# A nanobody against a RidA family protein

A proline sits where a loop turns into a helix on this target, a RidA family protein from Actinomycetota, with a threonine just before it and two acidic residues just after. Nothing here is measured in a lab: the structures and the effect of each mutation are computed.

Target sequence: MTTRQTVEAAGEWGPKVGYSRAVRVGQHVHVAGTTSPGEGLEAQTRGALAIALGALAELGGTPEDVVRTRLYLTDVTQWEAAARAHGEIFGEIRPATTLLEVSKLIDADLLVELEVEAILP

Starting nanobody: QVQLQESGGGLVQAGGSLRLSCAASGRTIRVNMMAWFRQTPGKEREFVAAIIMKVGMKLYADSVKGRLTISRGNAKNTVSLQMNVLKPDDTAVYYCAAAILIDGEFNRYWGQGTQVTVSS

Structure prediction before any mutation:
Amino acid sequence: MTTRQTVEAAGEWGPKVGYSRAVRVGQHVHVAGTTSPGEGLEAQTRGALAIALGALAELGGTPEDVVRTRLYLTDVTQWEAAARAHGEIFGEIRPATTLLEVSKLIDADLLVELEVEAILP
Amino acid sequence: QVQLQESGGGLVQAGGSLRLSCAASGRTIRVNMMAWFRQTPGKEREFVAAIIMKVGMKLYADSVKGRLTISRGNAKNTVSLQMNVLKPDDTAVYYCAAAILIDGEFNRYWGQGTQVTVSS
């Protein structure tokens, strides 16, 4: 029997948009697109990873369980800044990672949005 | 051999404070993450806070955000949990956990727990 567990999205938008911060079904955890304020891409990436990994932790996961990350940047020429923040955490874990450019994120001050997927032991 | 040793638990009145500590020891260990979980009788262990040791990134459960603070300790491979404005609902056994790299493999380890009791 597989149960479904969620971490609620912050603010009013979870019920209104119909999304969760994270969802777990069995061993699989999916963390929704996550952003963070911060001065520059590296700080925003680090902050977003903290929020995403916190949600994963609430569902029983750790960074070692992460198998997939996706980073959506507004300026892919700056990719090394995002990669530094990502590498601080995942340098030895080495999940399957996608890094690409998007035309816009929902707030003009945001430089990155990221997703995290994990398979729990 | 890896060992996690918790300390700092005890009895405190509601509104009070406690500081828990945990040290990980063992031969040739690299501690990737240290965390605190808590458990009340009859319930599953629940996440409280974690810190990614290399970079100091702190993770918190929403229920404790703002009241509990996790920090790296002064000694190597140590972590502390500063617990302020304690409520009776915080009464639990607090377990230290760590994700540790040994011989190229990450393993999860647990301490024996320390009791925190918050009286009303």

Residues are numbered sequentially along each chain, not by an antibody scheme. Every mutation is in the nanobody, and each mutant is made from, and compared with, the best design so far.

## CDR1 and the acidic patch

What does Arg30Tyr do?

Prediction: The modelled interface holds steady. Arg30 forms a salt bridge with Glu92 on a target loop, which tyrosine only grazes. The bridge appears dispensable, and the starting design stays.

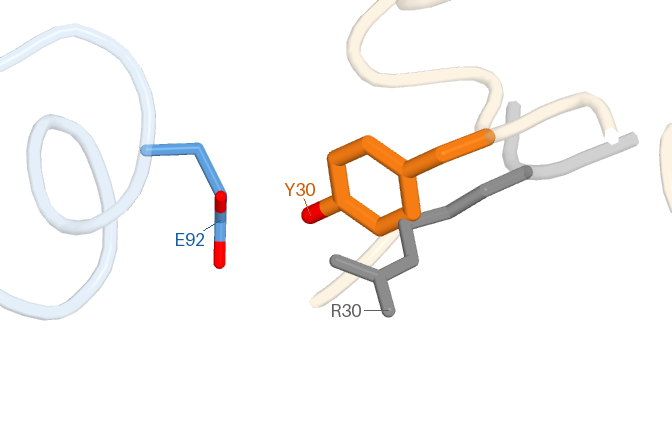
Arg30Tyr beside target Glu92, with the old side chain gray, the new one orange and target residues blue. The close-ups each come from a single predicted structure, whose polar contacts are dashed; the text goes by what most predictions agree on, which may be fewer bonds.

And Arg30Thr, with a much shorter side chain?

Prediction: Again there is little change. Threonine makes no lasting contact with the target, which reinforces the inference that position 30 contributes little. Arg30 remains.

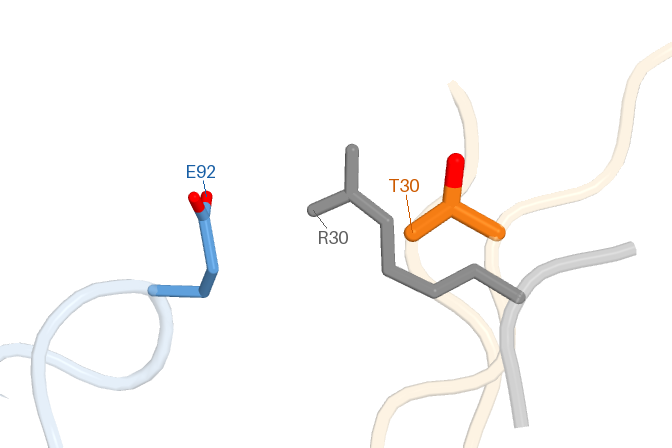
Arg30Thr beside target Glu92.

How does Asn32Thr fare?

Prediction: The modelled interface improves, and this becomes the best design so far. Asn32 hydrogen-bonds to target Glu64 and packs against it. Threonine keeps only the hydrogen bond, and the nanobody's Arg108 loses its bond to target Thr62, so the contacts do not explain the gain.

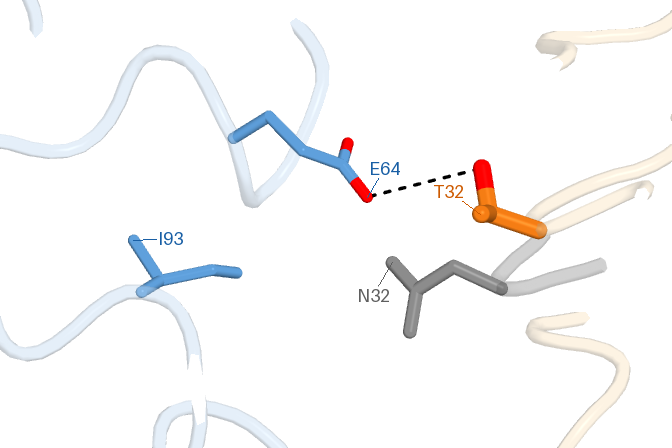
Asn32Thr with target Glu64 and Ile93.

## CDR2 on the helices, CDR1 at the proline

What follows from Leu59Met in CDR2?

Prediction: A loss is probable, though not certain. Leu59 rests on Ala50 and Leu53 of a target helix, and methionine touches these plus Gly54. Branched leucine may fit this nonpolar surface better than a more flexible chain, and it is retained.

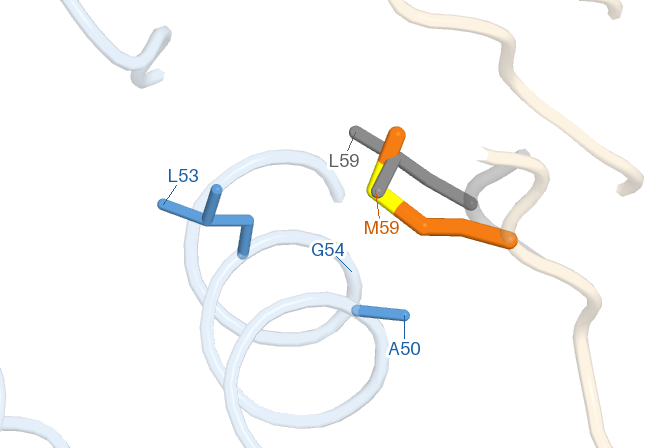
Leu59Met with target Ala50, Leu53 and Gly54.

What about Met33Tyr in CDR1?

Prediction: This is a predicted gain, and Tyr33 is carried forward alongside Thr32. Met33 lies against target Thr62, while tyrosine covers both Thr62 and Pro63. Aromatic rings often pack well on proline, a plausible reason for the gain. The nanobody's Arg108 also recovers its hydrogen bond to Thr62 and settles against target Pro121.

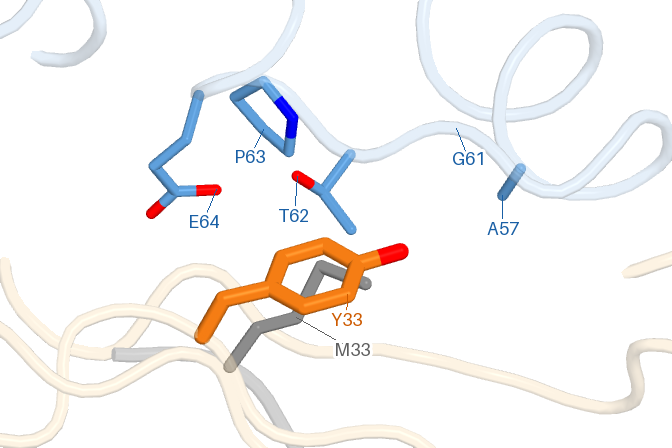
Met33Tyr with target Thr62, Pro63 and Glu64.

How does the interface respond to Met57Glu in CDR2?

Prediction: It deteriorates sharply in the model. Met57 bridges Ala50 and Ile89 on two target helices, whereas glutamate touches only Ala50. The likely cost is lost hydrophobic packing, together with a charge placed against a nonpolar surface. Met57 stays.

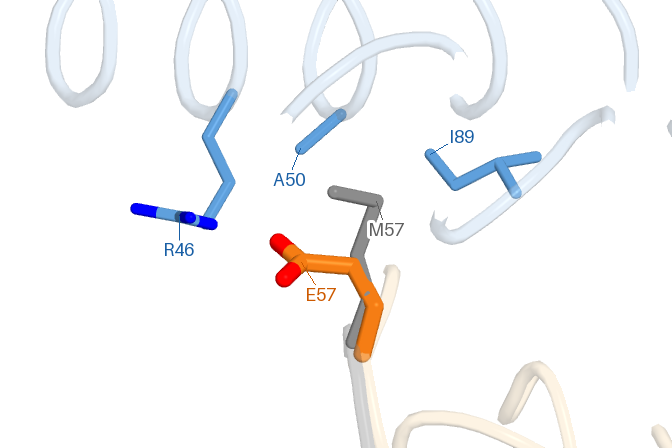
Met57Glu with target Arg46, Ala50 and Ile89.

## CDR1 around Pro63 and Glu64

What happens with Tyr33Val?

Prediction: A large loss results, so tyrosine is kept. Valine touches target Pro63 and Glu64 in place of Thr62 and Pro63, and the nanobody shifts. Its Thr32 trades a hydrogen bond to target Glu64 for one to Glu92 and meets Ile93. Its Phe47 slides from target Glu58 to Gly60, and its Leu59 leaves target Ala50. The ring seems to help seat the whole binder.

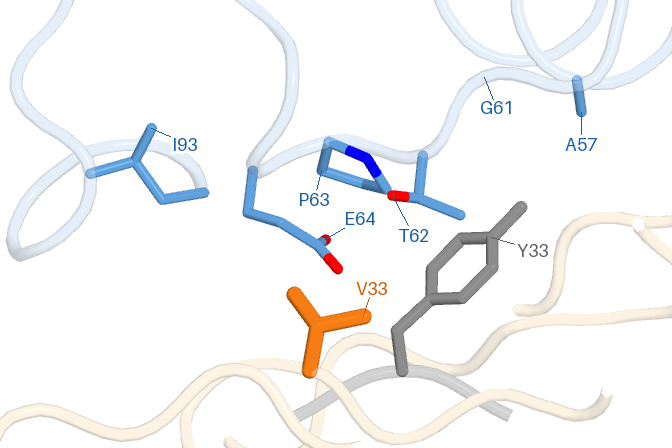
Tyr33Val with target Thr62, Pro63, Glu64 and Ile93.

And Tyr33Thr, similar in size to valine but polar?

Prediction: The modelled interface deteriorates. Threonine hydrogen-bonds to target Glu64 but gives up the packing on Thr62 and Pro63, and the nanobody's Arg108 comes away from target Pro121. The new bond apparently cannot replace the ring, and Tyr33 remains.

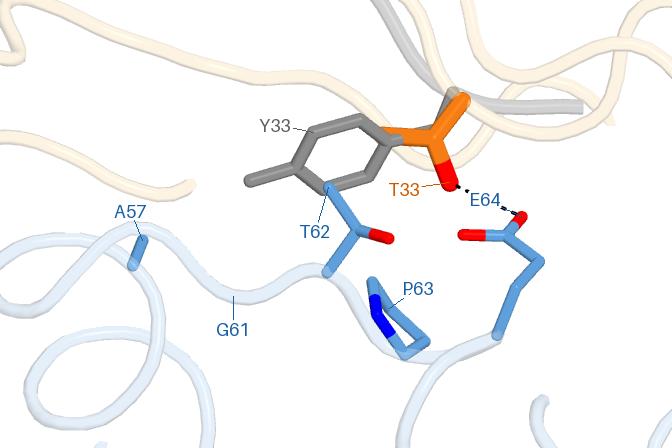
Tyr33Thr with target Thr62, Pro63 and Glu64.

What is the effect of Thr32Tyr?

Prediction: The result is about level, and Thr32 stays. Instead of bonding to target Glu64, tyrosine packs on Pro63 and Ile93 and hydrogen-bonds to the backbone of Ile89. The nanobody's Ala61 and the backbone of its Asp62 engage target Glu58, while its Ile52 and Leu59 part from target Pro63 and Gly54, respectively. These exchanges seem to cancel out.

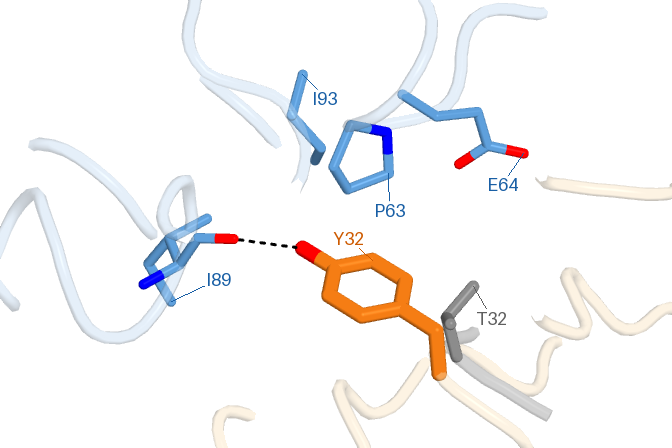
Thr32Tyr with target Pro63, Glu64, Ile89 and Ile93.

## CDR3 and neighboring CDR1

Does Ile100Val in CDR3 matter?

Prediction: It makes no appreciable difference. Neither side chain stays in touch with the target, so removing a carbon has little to disturb at the interface. Ile100 is left in place.

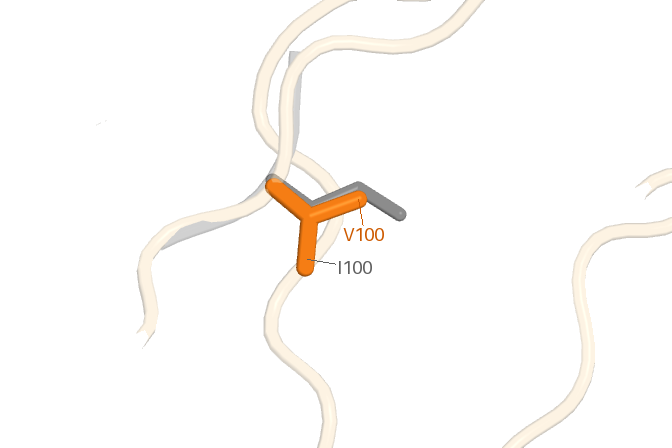
Ile100Val, with no target residue near enough to be drawn.

What about Leu101Phe, one position along?

Prediction: This brings a predicted loss, and leucine is kept. Neither residue makes a persistent contact with the target, so the contacts leave the result unexplained.

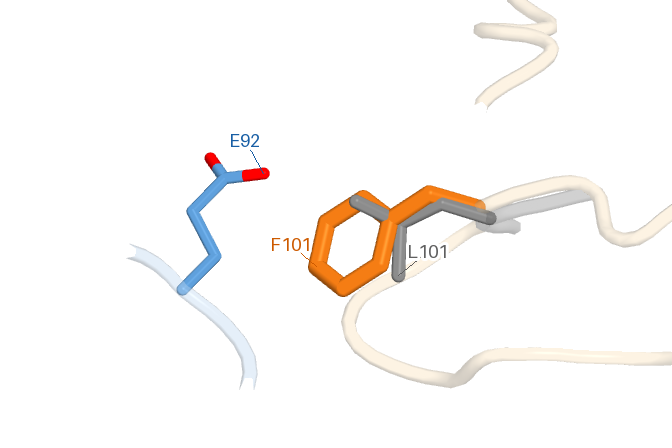
Leu101Phe with target Glu92.

How does Thr32Asp in CDR1 compare?

Prediction: The modelled interface is essentially as good as before, and Thr32 is retained. Aspartate loses the hydrogen bond to target Glu64 and sits near the similarly charged Glu92. Meanwhile the nanobody's Arg108 bonds to the backbone of target Gly60, and its Leu59 leaves target Gly54. Evidently position 32 can do without the Glu64 bond.

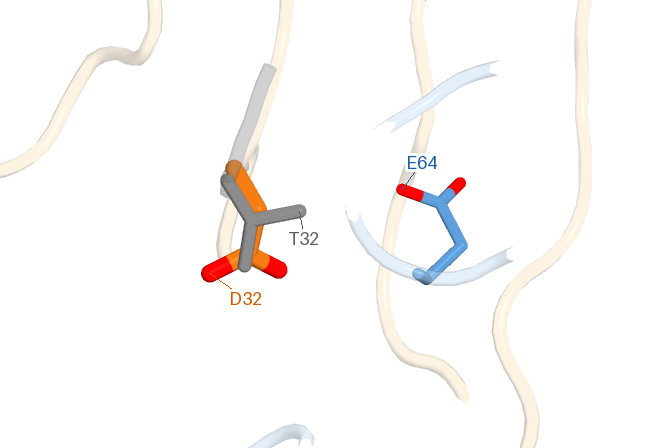
Thr32Asp with target Glu64.

What does Phe106Thr do in CDR3?

Prediction: The effect is neutral. Phe106 lies against target Glu64 and Ile93, while threonine has no stable contact, and the nanobody's Arg108 loses its bond to target Thr62. These contacts appear to count for little, but Phe106 stays.

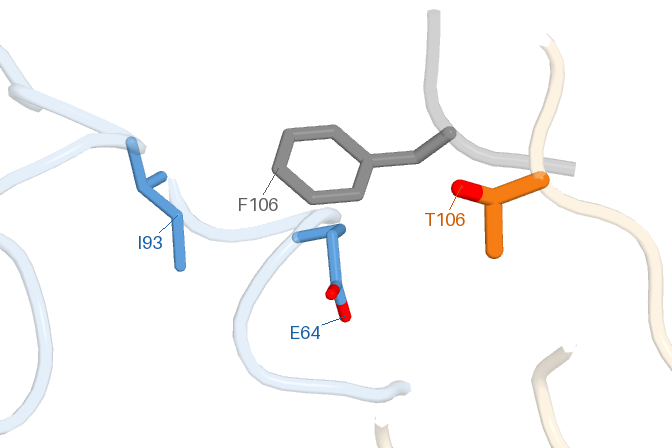
Phe106Thr with target Glu64 and Ile93.

And Leu101Lys?

Prediction: The modelled interface improves, making this the best design so far. Leucine has no regular partner on the target, whereas lysine forms a salt bridge with Glu92. Given the loss with phenylalanine, complementary charge is a likelier explanation than size.

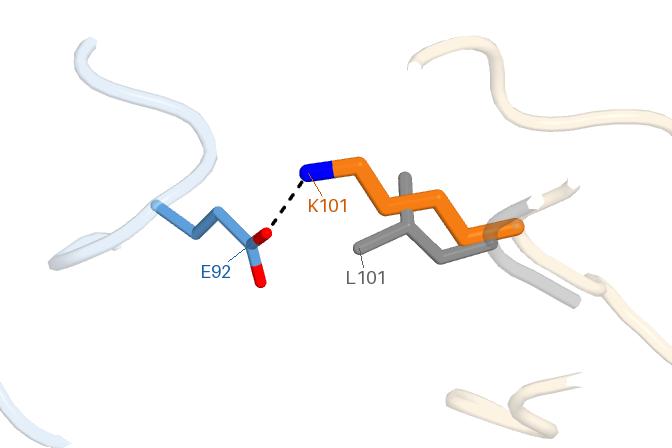
Leu101Lys with target Glu92.

## The CDR1 loop beside Glu64

What comes of Thr32Ile?

Prediction: The predicted loss is large, and Thr32 stays. Threonine hydrogen-bonds to target Glu64, but with isoleucine the model finds no reliable placement for the nanobody, so new contacts cannot be read. Asparagine, threonine, tyrosine and aspartate all carry a polar group, suggesting that a wholly nonpolar side chain suits this spot poorly.

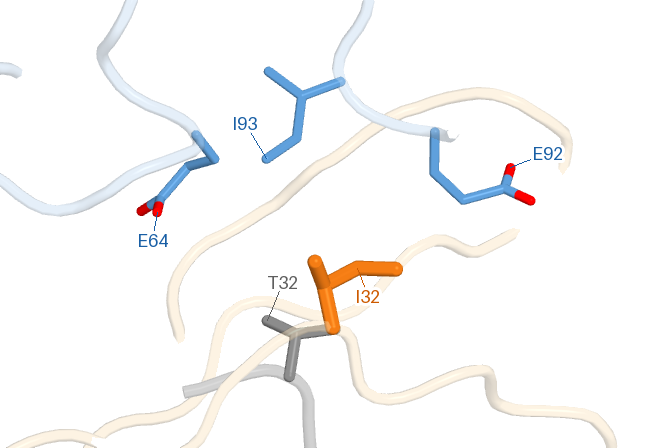
Thr32Ile with target Glu64, Glu92 and Ile93.

How does Tyr33Arg fare?

Prediction: The modelled interface deteriorates, and tyrosine is kept. Arginine preserves packing on target Thr62 and Pro63 and adds a salt bridge to Glu64, while the backbone of the nanobody's Asp62 bonds to target Glu58. However, the nanobody's Thr32, Ile52 and Leu59 lose their contacts with target Glu64, Pro63 and Gly54, respectively. Arginine may unsettle its neighbors more than its charge repays.

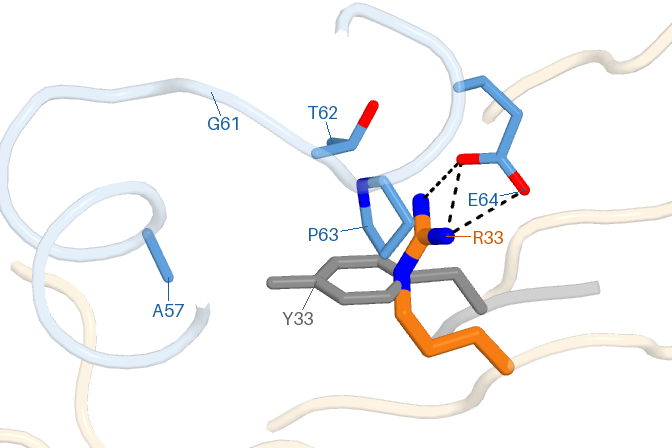
Tyr33Arg with target Thr62, Pro63 and Glu64.

## What this target wants from a binder

The best design overall combines Asn32Thr, Met33Tyr and Leu101Lys. Its interface is modelled with confidence and shows a large predicted gain over the start.

Final nanobody: QVQLQESGGGLVQAGGSLRLSCAASGRTIRVTYMAWFRQTPGKEREFVAAIIMKVGMKLYADSVKGRLTISRGNAKNTVSLQMNVLKPDDTAVYYCAAAIKIDGEFNRYWGQGTQVTVSS

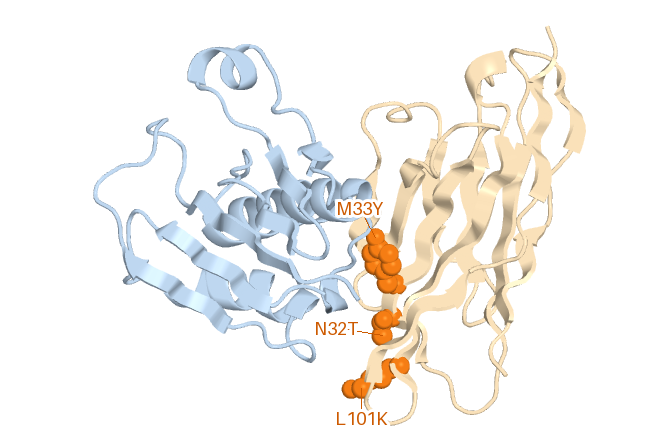
The final complex, with the target pale blue, the nanobody pale orange and the side chains that differ from the start as orange spheres.

The predictions favor an aromatic ring at nanobody position 33, covering target Thr62 and Pro63: tyrosine outdoes methionine, valine, threonine and arginine. They also favor hydrophobic CDR2 side chains on the target helices, with Met57 reaching Ala50 and Ile89 and, less certainly, Leu59 on Ala50, Leu53 and Gly54.

Toward the target's acidic patch, they favor lysine at position 101, paired with Glu92, and a polar group at position 32, where threonine, tyrosine and aspartate do similarly well. Positions 30, 100 and 106 tolerate the replacements tried. The nanobody's Phe47, Ile52, Val55 and Arg108 also touch the target, but are never mutated here.

The predictions argue most strongly against valine at 33, glutamate at 57 and isoleucine at 32, and also against phenylalanine at 101. Salt bridges have to be judged by position: the one from 101 accompanies a predicted gain, the one from 30 is dispensable, and the one from 33 comes with a loss.